Researcher: The target is a restriction endonuclease from Bacillaceae, and the sequence here may be one domain of it.
Target sequence: MGKKRVSFKVTQKVSESMQPQRDGFFQLMCKNLGADEVSHLTYNESRLAKYLEHASVDAICFNSIEKRSYAFECKYVSEKSTPNVTFELSHQNGKVGWALDECTMNNYIVYFLQGVGAVLCDMKAFQDAVKRNIDAFDTREYNGSNITQVHYDWLISEACGTFYTEEQLLQAEAFFRSMQGRRLVAPISEIGALTYKYNMQGIVHMSCAKQVQ
Starting binder, the first reference: SEEILEALEKLSEAAENGDLEEEVDAAKELIQVVQEQSGENFPEIEISKEKLDSMNSSVKALIRIVKEFPDITLSELIFLAKLLIPELSFSIDN

Structure prediction before any mutation:
């Protein structure tokens, strides 16, 4: 049992261990994008969340002033795998891998690297970089997928990635936890309504914060 | 809801044809159909190449969702379309 690979369970543990880095990152995105509402779709059981998960959306930031949403794909890289990131180019069943799948609502992809930080890429720039380098990747089969593995510097140099240190993420998380950031965490069905509703009522959205757990 | 799917497919087809004028026209039709189905009034919108490029993959994703989830409601589809088109998001308050 201990040596068998249960990739889903290992992935879940890594993502759970990096919640502070994720929270810090989205606090920085609220600052950079003017967003004041965030929905984490992995903690949302609505029909809308199901549809968005089908399109590989892991989080949405919403700017209530501009009425604009930004969708994110989030990848979590364990300390063991760091500094390398992976992405899928194709499947053995003939389907295109998610790194090349044009059917995406995501504006961004972010890789959280345990012990290092995070790299944020525009999704189109990421996919364009993958297409440009498609013949140069070393590929291997993993669980029915043809994957590649690159150093995270590749994201910065080839995909115009923006790097955030782990210190930056944790400082932003501490700011978020102090409630100075004024970010509201919401179910997807309430995106676009929460800041308006709760500012008018003077209520902090405590129940949505618990749903993140 | 079939009208929204048809507008999405026109936009996706126009994007694959590579004709910018056709893409702009299809995007305007999509906005008009969403406006009619939702009962909302949207401001008149200048549609740039950057906005079209950012929409194309999301349009394809939405078409996939509609085809794979035939029980999707009109209100759910309109909500998802607003996530796709920034100009529709500007109208949520009005």
């Amino acid at each position: 049992m201990g040596k068998k690979r249960v990739s889903f369970k290992v992935t879940q543990k890594v993502s759970e261990s990096m919640q502070p880095q994720r929270d810090g990152f989205f606090q920085l995105m609220c600052k950079n994008l003017g967003a004041d509402e965030v929905s984490h779709l992995t903690y949302n059981e609505s029909r809308l969340a199901k549809y968005l998960e089908h399109a590989s959306v892991d989080a949405i930031c919403f700017n209530s002033i501009e009425k604009r949403s930004y969708a994110f794909e989030c990848k979590y890289v364990s300390e063991k795998s760091t500094p390398n990131v992976t992405f899928e180019l194709s499947h053995q069943n003939g389907k295109v891998g998610w790194a090349l799948d044009e059917c995406t609502m995501n504006n961004y992809i972010v890789y959280f690297l345990q012990g290092v930080g995070a790299v944020l890429c525009d999704m189109k720039a990421f996919q364009d970089a993958v297409k440009r380098n498609i013949d140069a990747f070393d590929t291997r089969e993993y669980n029915g997928s043809n994957i590649t593995q690159v150093h995270y510097d590749w994201l910065i140099s080839e995909a115009c990635g923006t790097f955030y240190t782990e210190e930056q993420l944790l400082q932003a998380e501490a700011f978020f936890r102090s409630m100075q950031g004024r970010r509201l965490v919401a179910p997807i069905s309430e995106i676009g309504a929460l800041t308006y509703k709760y500012n008018m009522q003077g209520i902090v959205h405590m129940s949505c914060a618990k749903q993140v757990q | 809801s079939e009208e929204i799917l048809e507008a999405l497919e026109k936009l996706s087809e126009a994007a694959e044809n590579g004709d910018l004028e056709e893409e702009v026209d299809a995007a305007k039709e999509l906005i008009q159909v969403v406006q009619e189905q939702s009962g909302e009034n949207f401001p008149e919108i200048e549609i740039s190449k950057e906005k079209l490029d950012s929409m194309n993959s999301s349009v394809k994703a939405l078409i996939r969702i509609v085809k794979e989830f035939p029980d999707i409601t009109l209100s759910e589809l309109i909500f998802l379309a607003k996530l796709l088109i920034p100009e529709l998001s500007f109208s949520i308050d009005n």
Every structure and every binding outcome discussed here comes from computer prediction, not from measurement. The first mutant carries S58T and L80E in helices 3 and 4, D71W in the loop between them, and I92F in the C-terminal tail. How does it fare?

Modeller: It is computed to be highly unfavorable, so the reference stays. In the reference, the binder's L80 packs against target L48, Y51 and L52, D71 forms a salt bridge with target R47, I92 rests on target F62, and S58 makes only slight contact with T104 and M105. The mutant has no reliable predicted pose, so its new contacts can't be read. One likely problem is L80E, which puts a charge where the target offers mostly greasy side chains, but the four edits are not separated.

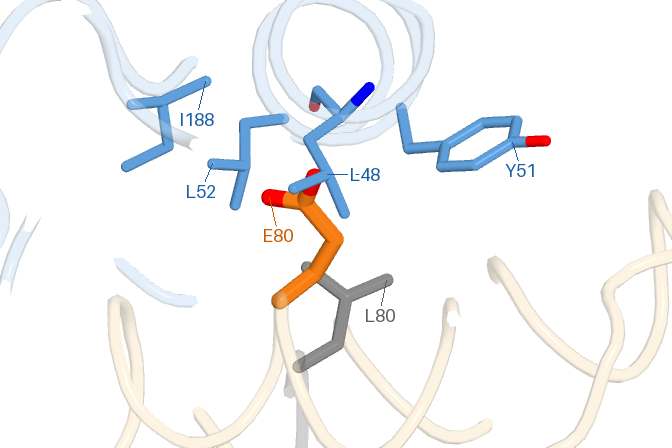
Close-up of L80E near target residues L48, Y51, L52 and I188, with the old side chain gray, the new one orange, the target blue, and the mutant laid onto the reference's pose. Throughout, dashed lines are the polar contacts of just the one model drawn; the discussion ignores those that don't recur across predictions.

Researcher: Next are E68R at the end of helix 3, F69H just after it, and E76D at the start of helix 4. Does the shorter acid at 76 do the same job?

Modeller: The mutant scores far below the reference, which is kept. Before the edits, E68 hydrogen-bonds to target H54, F69 packs on Y51 and H54, and E76 pairs with R47 while also hydrogen-bonding to Y51. Again the prediction settles on no dependable pose. E76D keeps the negative charge but is shorter, so it may reach R47 and Y51 less well. E68R and F69H change the chemistry facing H54 at the same time, so the blame can't be assigned.

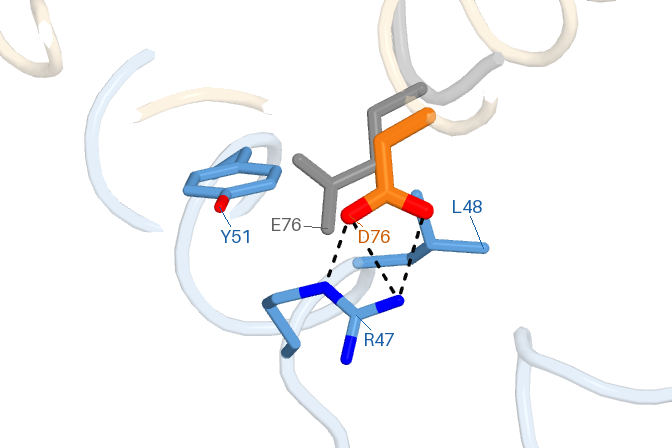
Close-up of E76D with target residues R47, L48 and Y51.

Researcher: Now S57L and S58Y, neighbors on helix 3, with D71Y in the loop. What happens at R47?

Modeller: The edits are predicted to destabilize the complex severely, and none is carried forward. In the reference, D71 holds target R47 twice, through a backbone hydrogen bond and a side-chain salt bridge. S57 hydrogen-bonds to the backbone of target T104. The mutant's pose is too uncertain to show what replaces these contacts. Tyrosine has no negative charge to offer R47, which probably hurts, though S57L also removes a polar group that was in use.

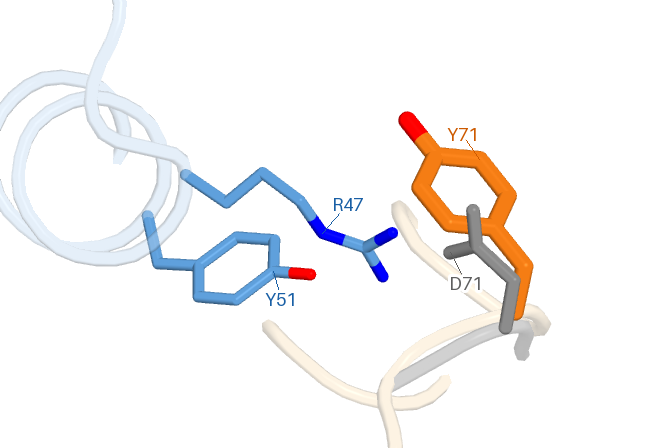
Close-up of D71Y with target residues R47 and Y51.

Researcher: The next mutant changes the end of helix 4: P86Y, S89L and F90G. What does the target see there?

Modeller: By the score it is far superior, and all three edits enter the reference. P86 packs on target R68, whereas Y86 packs on F62 and K67. S89 gives up its hydrogen bond to the backbone of K67, and L89 only grazes K67 and R68. Position 90 has little contact before or after. The whole pose shifts, bringing the binder's E40 into a salt bridge with K67 and R64 into a hydrogen bond with the backbone of C103. The aromatic ring of Y86 beside F62 is a plausible source of the gain, but the three edits are untested singly.

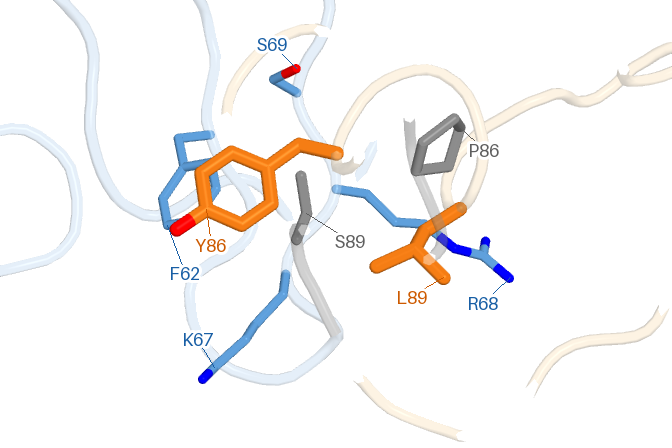
Close-up of P86Y and S89L with target residues F62, K67, R68 and S69.

Researcher: From that reference, I72V and T73F alter the loop, and I92N alters the tail. Is a larger residue at 73 useful?

Modeller: The mutant is predicted to weaken binding greatly, so the reference is unchanged. F73 does gain packing on target R47, and V72 still packs on Y51 as I72 did. At the tail, I92 had packed on Y70, and N92 finds no lasting partner. The pose moves again, and R64 loses its hydrogen bond to the backbone of C103. Swapping a greasy side chain for a polar one at 92 may contribute. More contact at 73 evidently doesn't rescue the set.

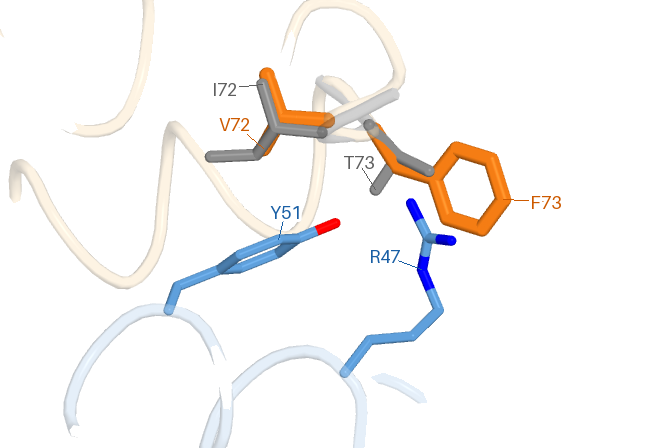
Close-up of I72V and T73F with target residues R47 and Y51, the old binder laid onto the new pose.

Researcher: What about E76Y and L83M on helix 4, together with I92F?

Modeller: These edits are computed to be strongly unfavorable, and the reference stands. E76 is the residue that pairs with target R47 and hydrogen-bonds to Y51. L83 packs on L52 and I60, with a backbone hydrogen bond to S69, and I92 touches Y70. No trustworthy pose emerges for the mutant. Tyrosine at 76 lacks the charge that answers R47, a likely cost, but the other two edits could share it.

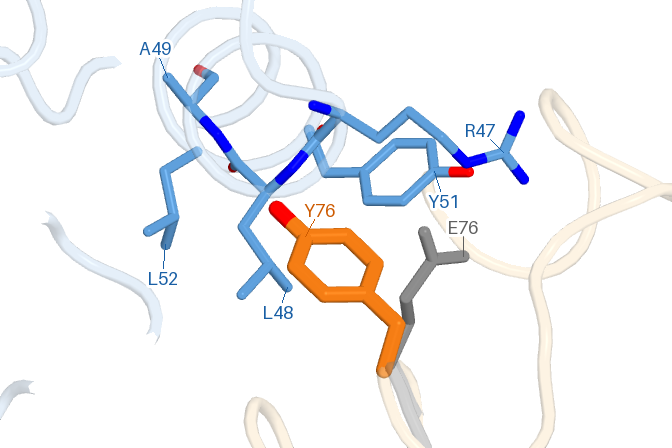
Close-up of E76Y with target residues R47, L48, A49, Y51 and L52, the mutant laid onto the reference's pose.

Researcher: A gentler-looking set follows: E68S, D71E and I72M. Does glutamate at 71 keep hold of R47?

Modeller: Only partly, and the mutant scores far below the reference, which remains. E71 keeps the backbone hydrogen bond to target R47 but loses the salt bridge, even though its charge is the same. The extra length of glutamate probably suits this spot poorly. S68 loses the hydrogen bond to H54 and scarcely meets it, while M72 still packs on Y51. R64 also drops its bond to the backbone of C103, so more than one loss is in play.

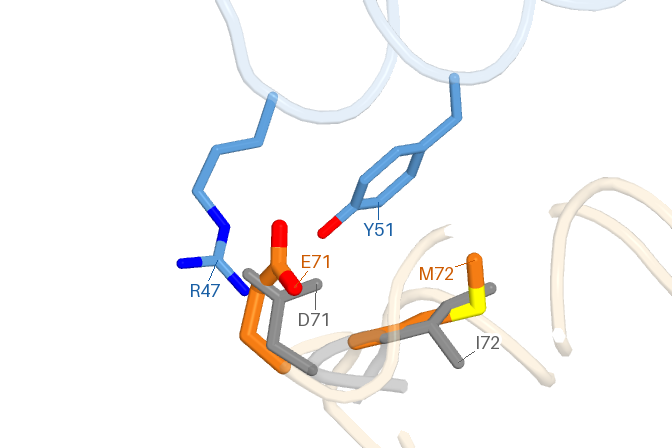
Close-up of D71E and I72M with target residues R47 and Y51.

Researcher: Now K60L in the middle of helix 3, with E87S and S91K near the C-terminus. K60 has a salt bridge to lose, doesn't it?

Modeller: It does, with target E102, yet the mutant is predicted to strengthen binding, and its three edits join the reference. L60 still packs on C103. Nearby, the binder's L62 and L83 now pack on target M105. S87 keeps the hydrogen bond to N107 that E87 had and adds a backbone one to S69. K91 has no steady partner. Leucine may suit the greasy side of C103 and M105 better than lysine, though E87S could matter as much.

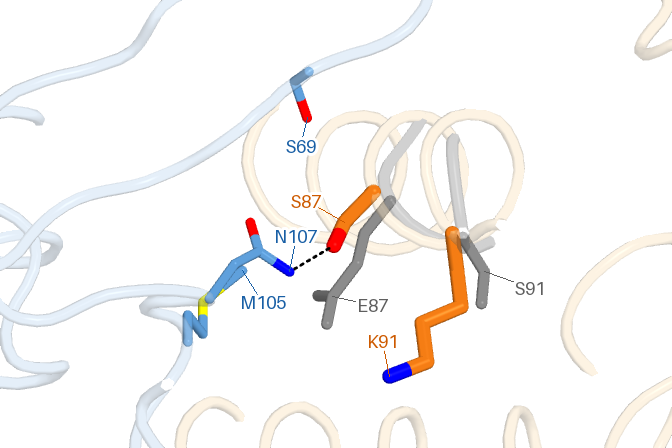
Close-up of E87S and S91K with target residues S69, M105 and N107.

Researcher: Three more on helix 3: N56K, S58N and E68D. Does the shorter acid at 68 reach H54?

Modeller: It does, but the mutant scores level with the reference, so nothing is carried forward. D68 hydrogen-bonds to target H54 and packs on it, where E68 in the current reference only brushes it. N58 packs on M105, a firmer contact than S58 makes. K56 just skims E102. The contacts improve and the score doesn't follow, and they don't say why.

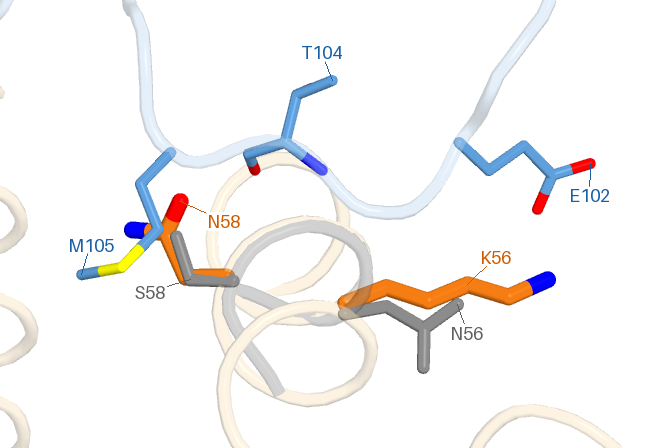
Close-up of S58N and N56K with target residues E102, T104 and M105.

Researcher: Then L60M and L62V on helix 3, with K82P within helix 4. What does a proline do there?

Modeller: The mutant is inferior by a wide margin in the score, and the reference is retained. K82 forms a salt bridge with target E190, and P82 has no steady contact. M60 still packs on C103, while V62 nearly loses M105. The pose shifts, costing L80 its packing on Y51 and L83 its packing on I60. Proline commonly disrupts helices, so K82P is a reasonable suspect, but it is not tested alone.

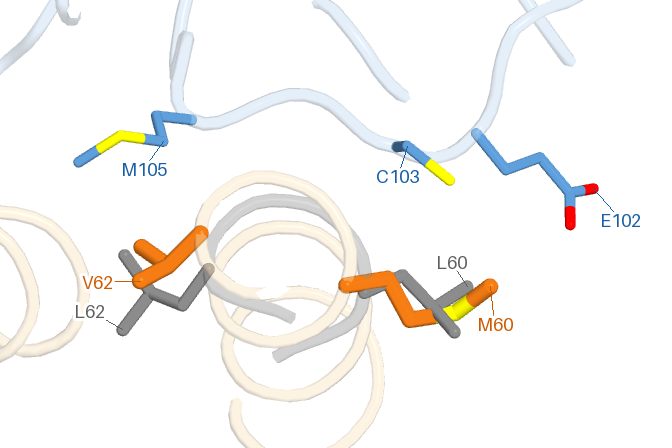
Close-up of L60M and L62V with target residues E102, C103 and M105.

Researcher: S58N returns here, with F79A and L84M on helix 4. Surely trimming F79 to alanine is costly?

Modeller: Not by this prediction: the mutant is on a par with the reference, which stays in place. F79 packs on target L48, E190, I191 and L194, and A79 keeps only L48. Meanwhile N58 packs on M105, and E68 packs on H54. M84 touches M105 as lightly as L84 did. Gains elsewhere may offset the smaller side chain at 79, so F79 looks less essential than its contact list suggests.

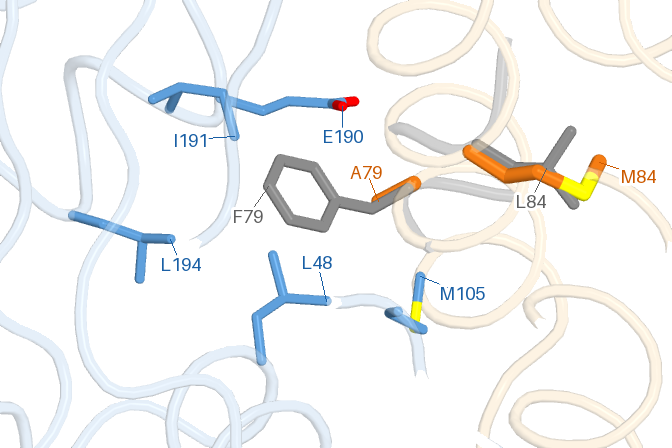
Close-up of F79A and L84M with target residues L48, M105, E190, I191 and L194.

Researcher: What of L60Y, L62V, L83V and L89W, all swaps of one hydrophobic or aromatic residue for another?

Modeller: Together they are predicted to destabilize the complex badly, and the reference holds. Yet most contacts survive: Y60 packs on target C103, V62 on M105, and V83 on I60 and M105, though not L52. W89 even gains packing on R68. S87 loses its hydrogen bond to N107, but the level-scoring F79A mutant loses it too. The contacts don't explain so large a drop.

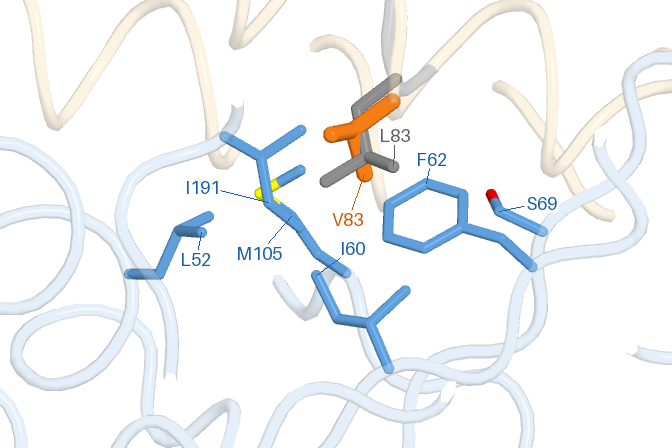
Close-up of L83V with target residues L52, I60, F62, S69, M105 and I191.

Researcher: The next mutant has E40M in the loop before helix 3, R64H on helix 3 and F79M on helix 4. Which matters most?

Modeller: That can't be isolated, but the set is computed to be very unfavorable, and the reference is kept. R64 has a salt bridge with target D101 and hydrogen bonds to the backbones of H54 and C103. H64 merely grazes H54. Losing that charged partner for D101 is the likeliest harm. M79 keeps L48 alone, much as A79 did without a penalty overall. E40 sits near the like-charged E190, so removing it has no obvious cost.

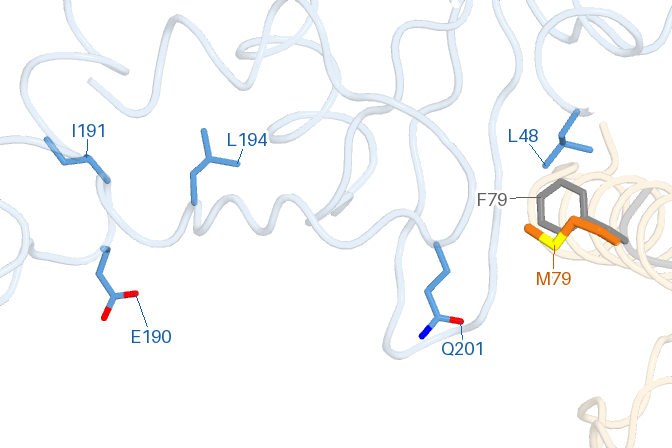
Close-up of F79M with target residues L48, E190, I191, L194 and Q201.

Researcher: And S58T and A61I on helix 3, with F79Y on helix 4?

Modeller: This mutant also scores far below the reference, so no edit is adopted. The edited helix 3 residues actually gain: T58 packs on target M105, and I61 adds M105 to C103 and T104. Y79 keeps only L48. The notable loss is at unedited R64, which gives up both its salt bridge with D101 and its bond to the backbone of C103. The bulkier I61 may disturb its neighbors, but that is only a guess.

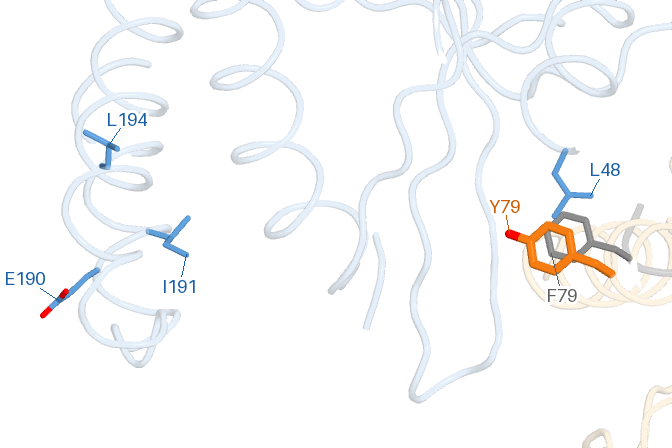
Close-up of F79Y with target residues L48, E190, I191 and L194.

Researcher: Now S58N and E68D come back together, this time with E50D and S54F and without N56K. Does S54F find anything to touch?

Modeller: Yes, target N107, and the mutant scores above the reference, so all four edits are carried forward. S54 had no steady contact. N58 packs on M105, and D68 again hydrogen-bonds to H54, while residue 50 stays clear of the target. S58N and E68D scored level when paired with N56K, so the new contact from F54's larger side chain may tip the balance. The absence of N56K could equally matter.

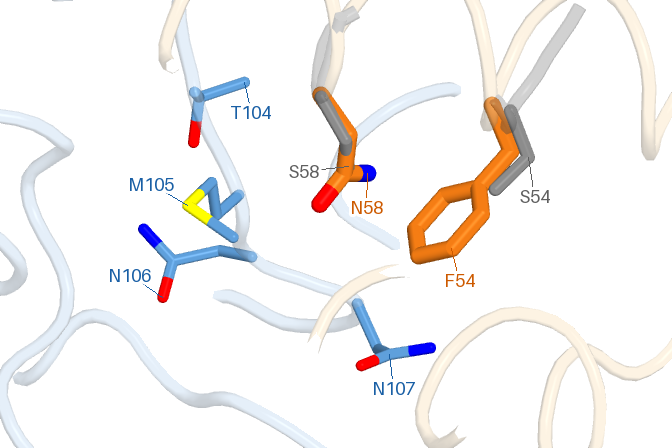
Close-up of S58N and S54F with target residues T104, M105, N106 and N107.

Researcher: Which design is best overall, and what does this target want from a binder?

Modeller: The last mutant is the best, and it is predicted to bind far more strongly than the starting design.
Final binder: SEEILEALEKLSEAAENGDLEEEVDAAKELIQVVQEQSGENFPEIEISKDKLDFMNSNVLALIRIVKDFPDITLSELIFLAKLLIYSLLGKIDN

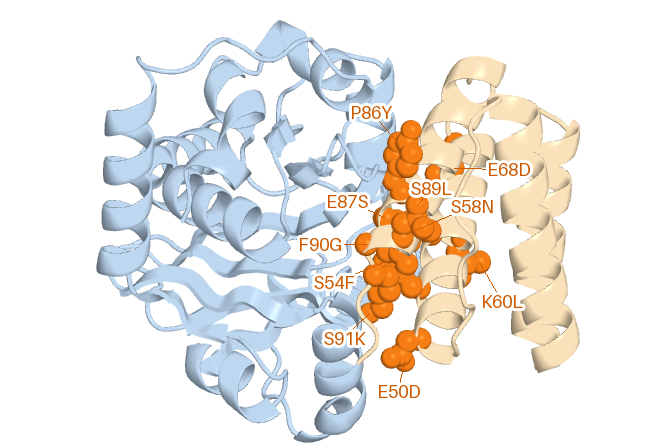
The whole final complex, with the target pale blue, the binder pale orange, and the side chains that differ from the start shown as orange spheres.

Modeller: The predictions favor acids of the right length opposite target R47: aspartate at 71 and glutamate at 76. Every replacement tried at either position sits in a far weaker mutant, including the swaps between these two acids. They also favor keeping R64, which reaches D101 and the backbone of C103.

Helix 3 is expected to do best with leucine at 60 and 62 against C103 and M105, asparagine at 58, and aspartate at 68 for H54. Phenylalanine at 54 is promising, though never tested alone. On helix 4, the predictions favor leucine at 80 and 83 over the target's hydrophobic patch, lysine at 82 for E190, and tyrosine at 86 beside F62. Position 79 is more tolerant, since alanine there costs nothing overall in its one mutant.

What they advise against is a charge at 80, a proline at 82, and trading away the R47 or D101 salt bridges. Because edits always came in groups, each of these lessons remains an inference. Added contact alone is also a poor guide: T73F, L89W and A61I all gain packing within mutants that score far worse.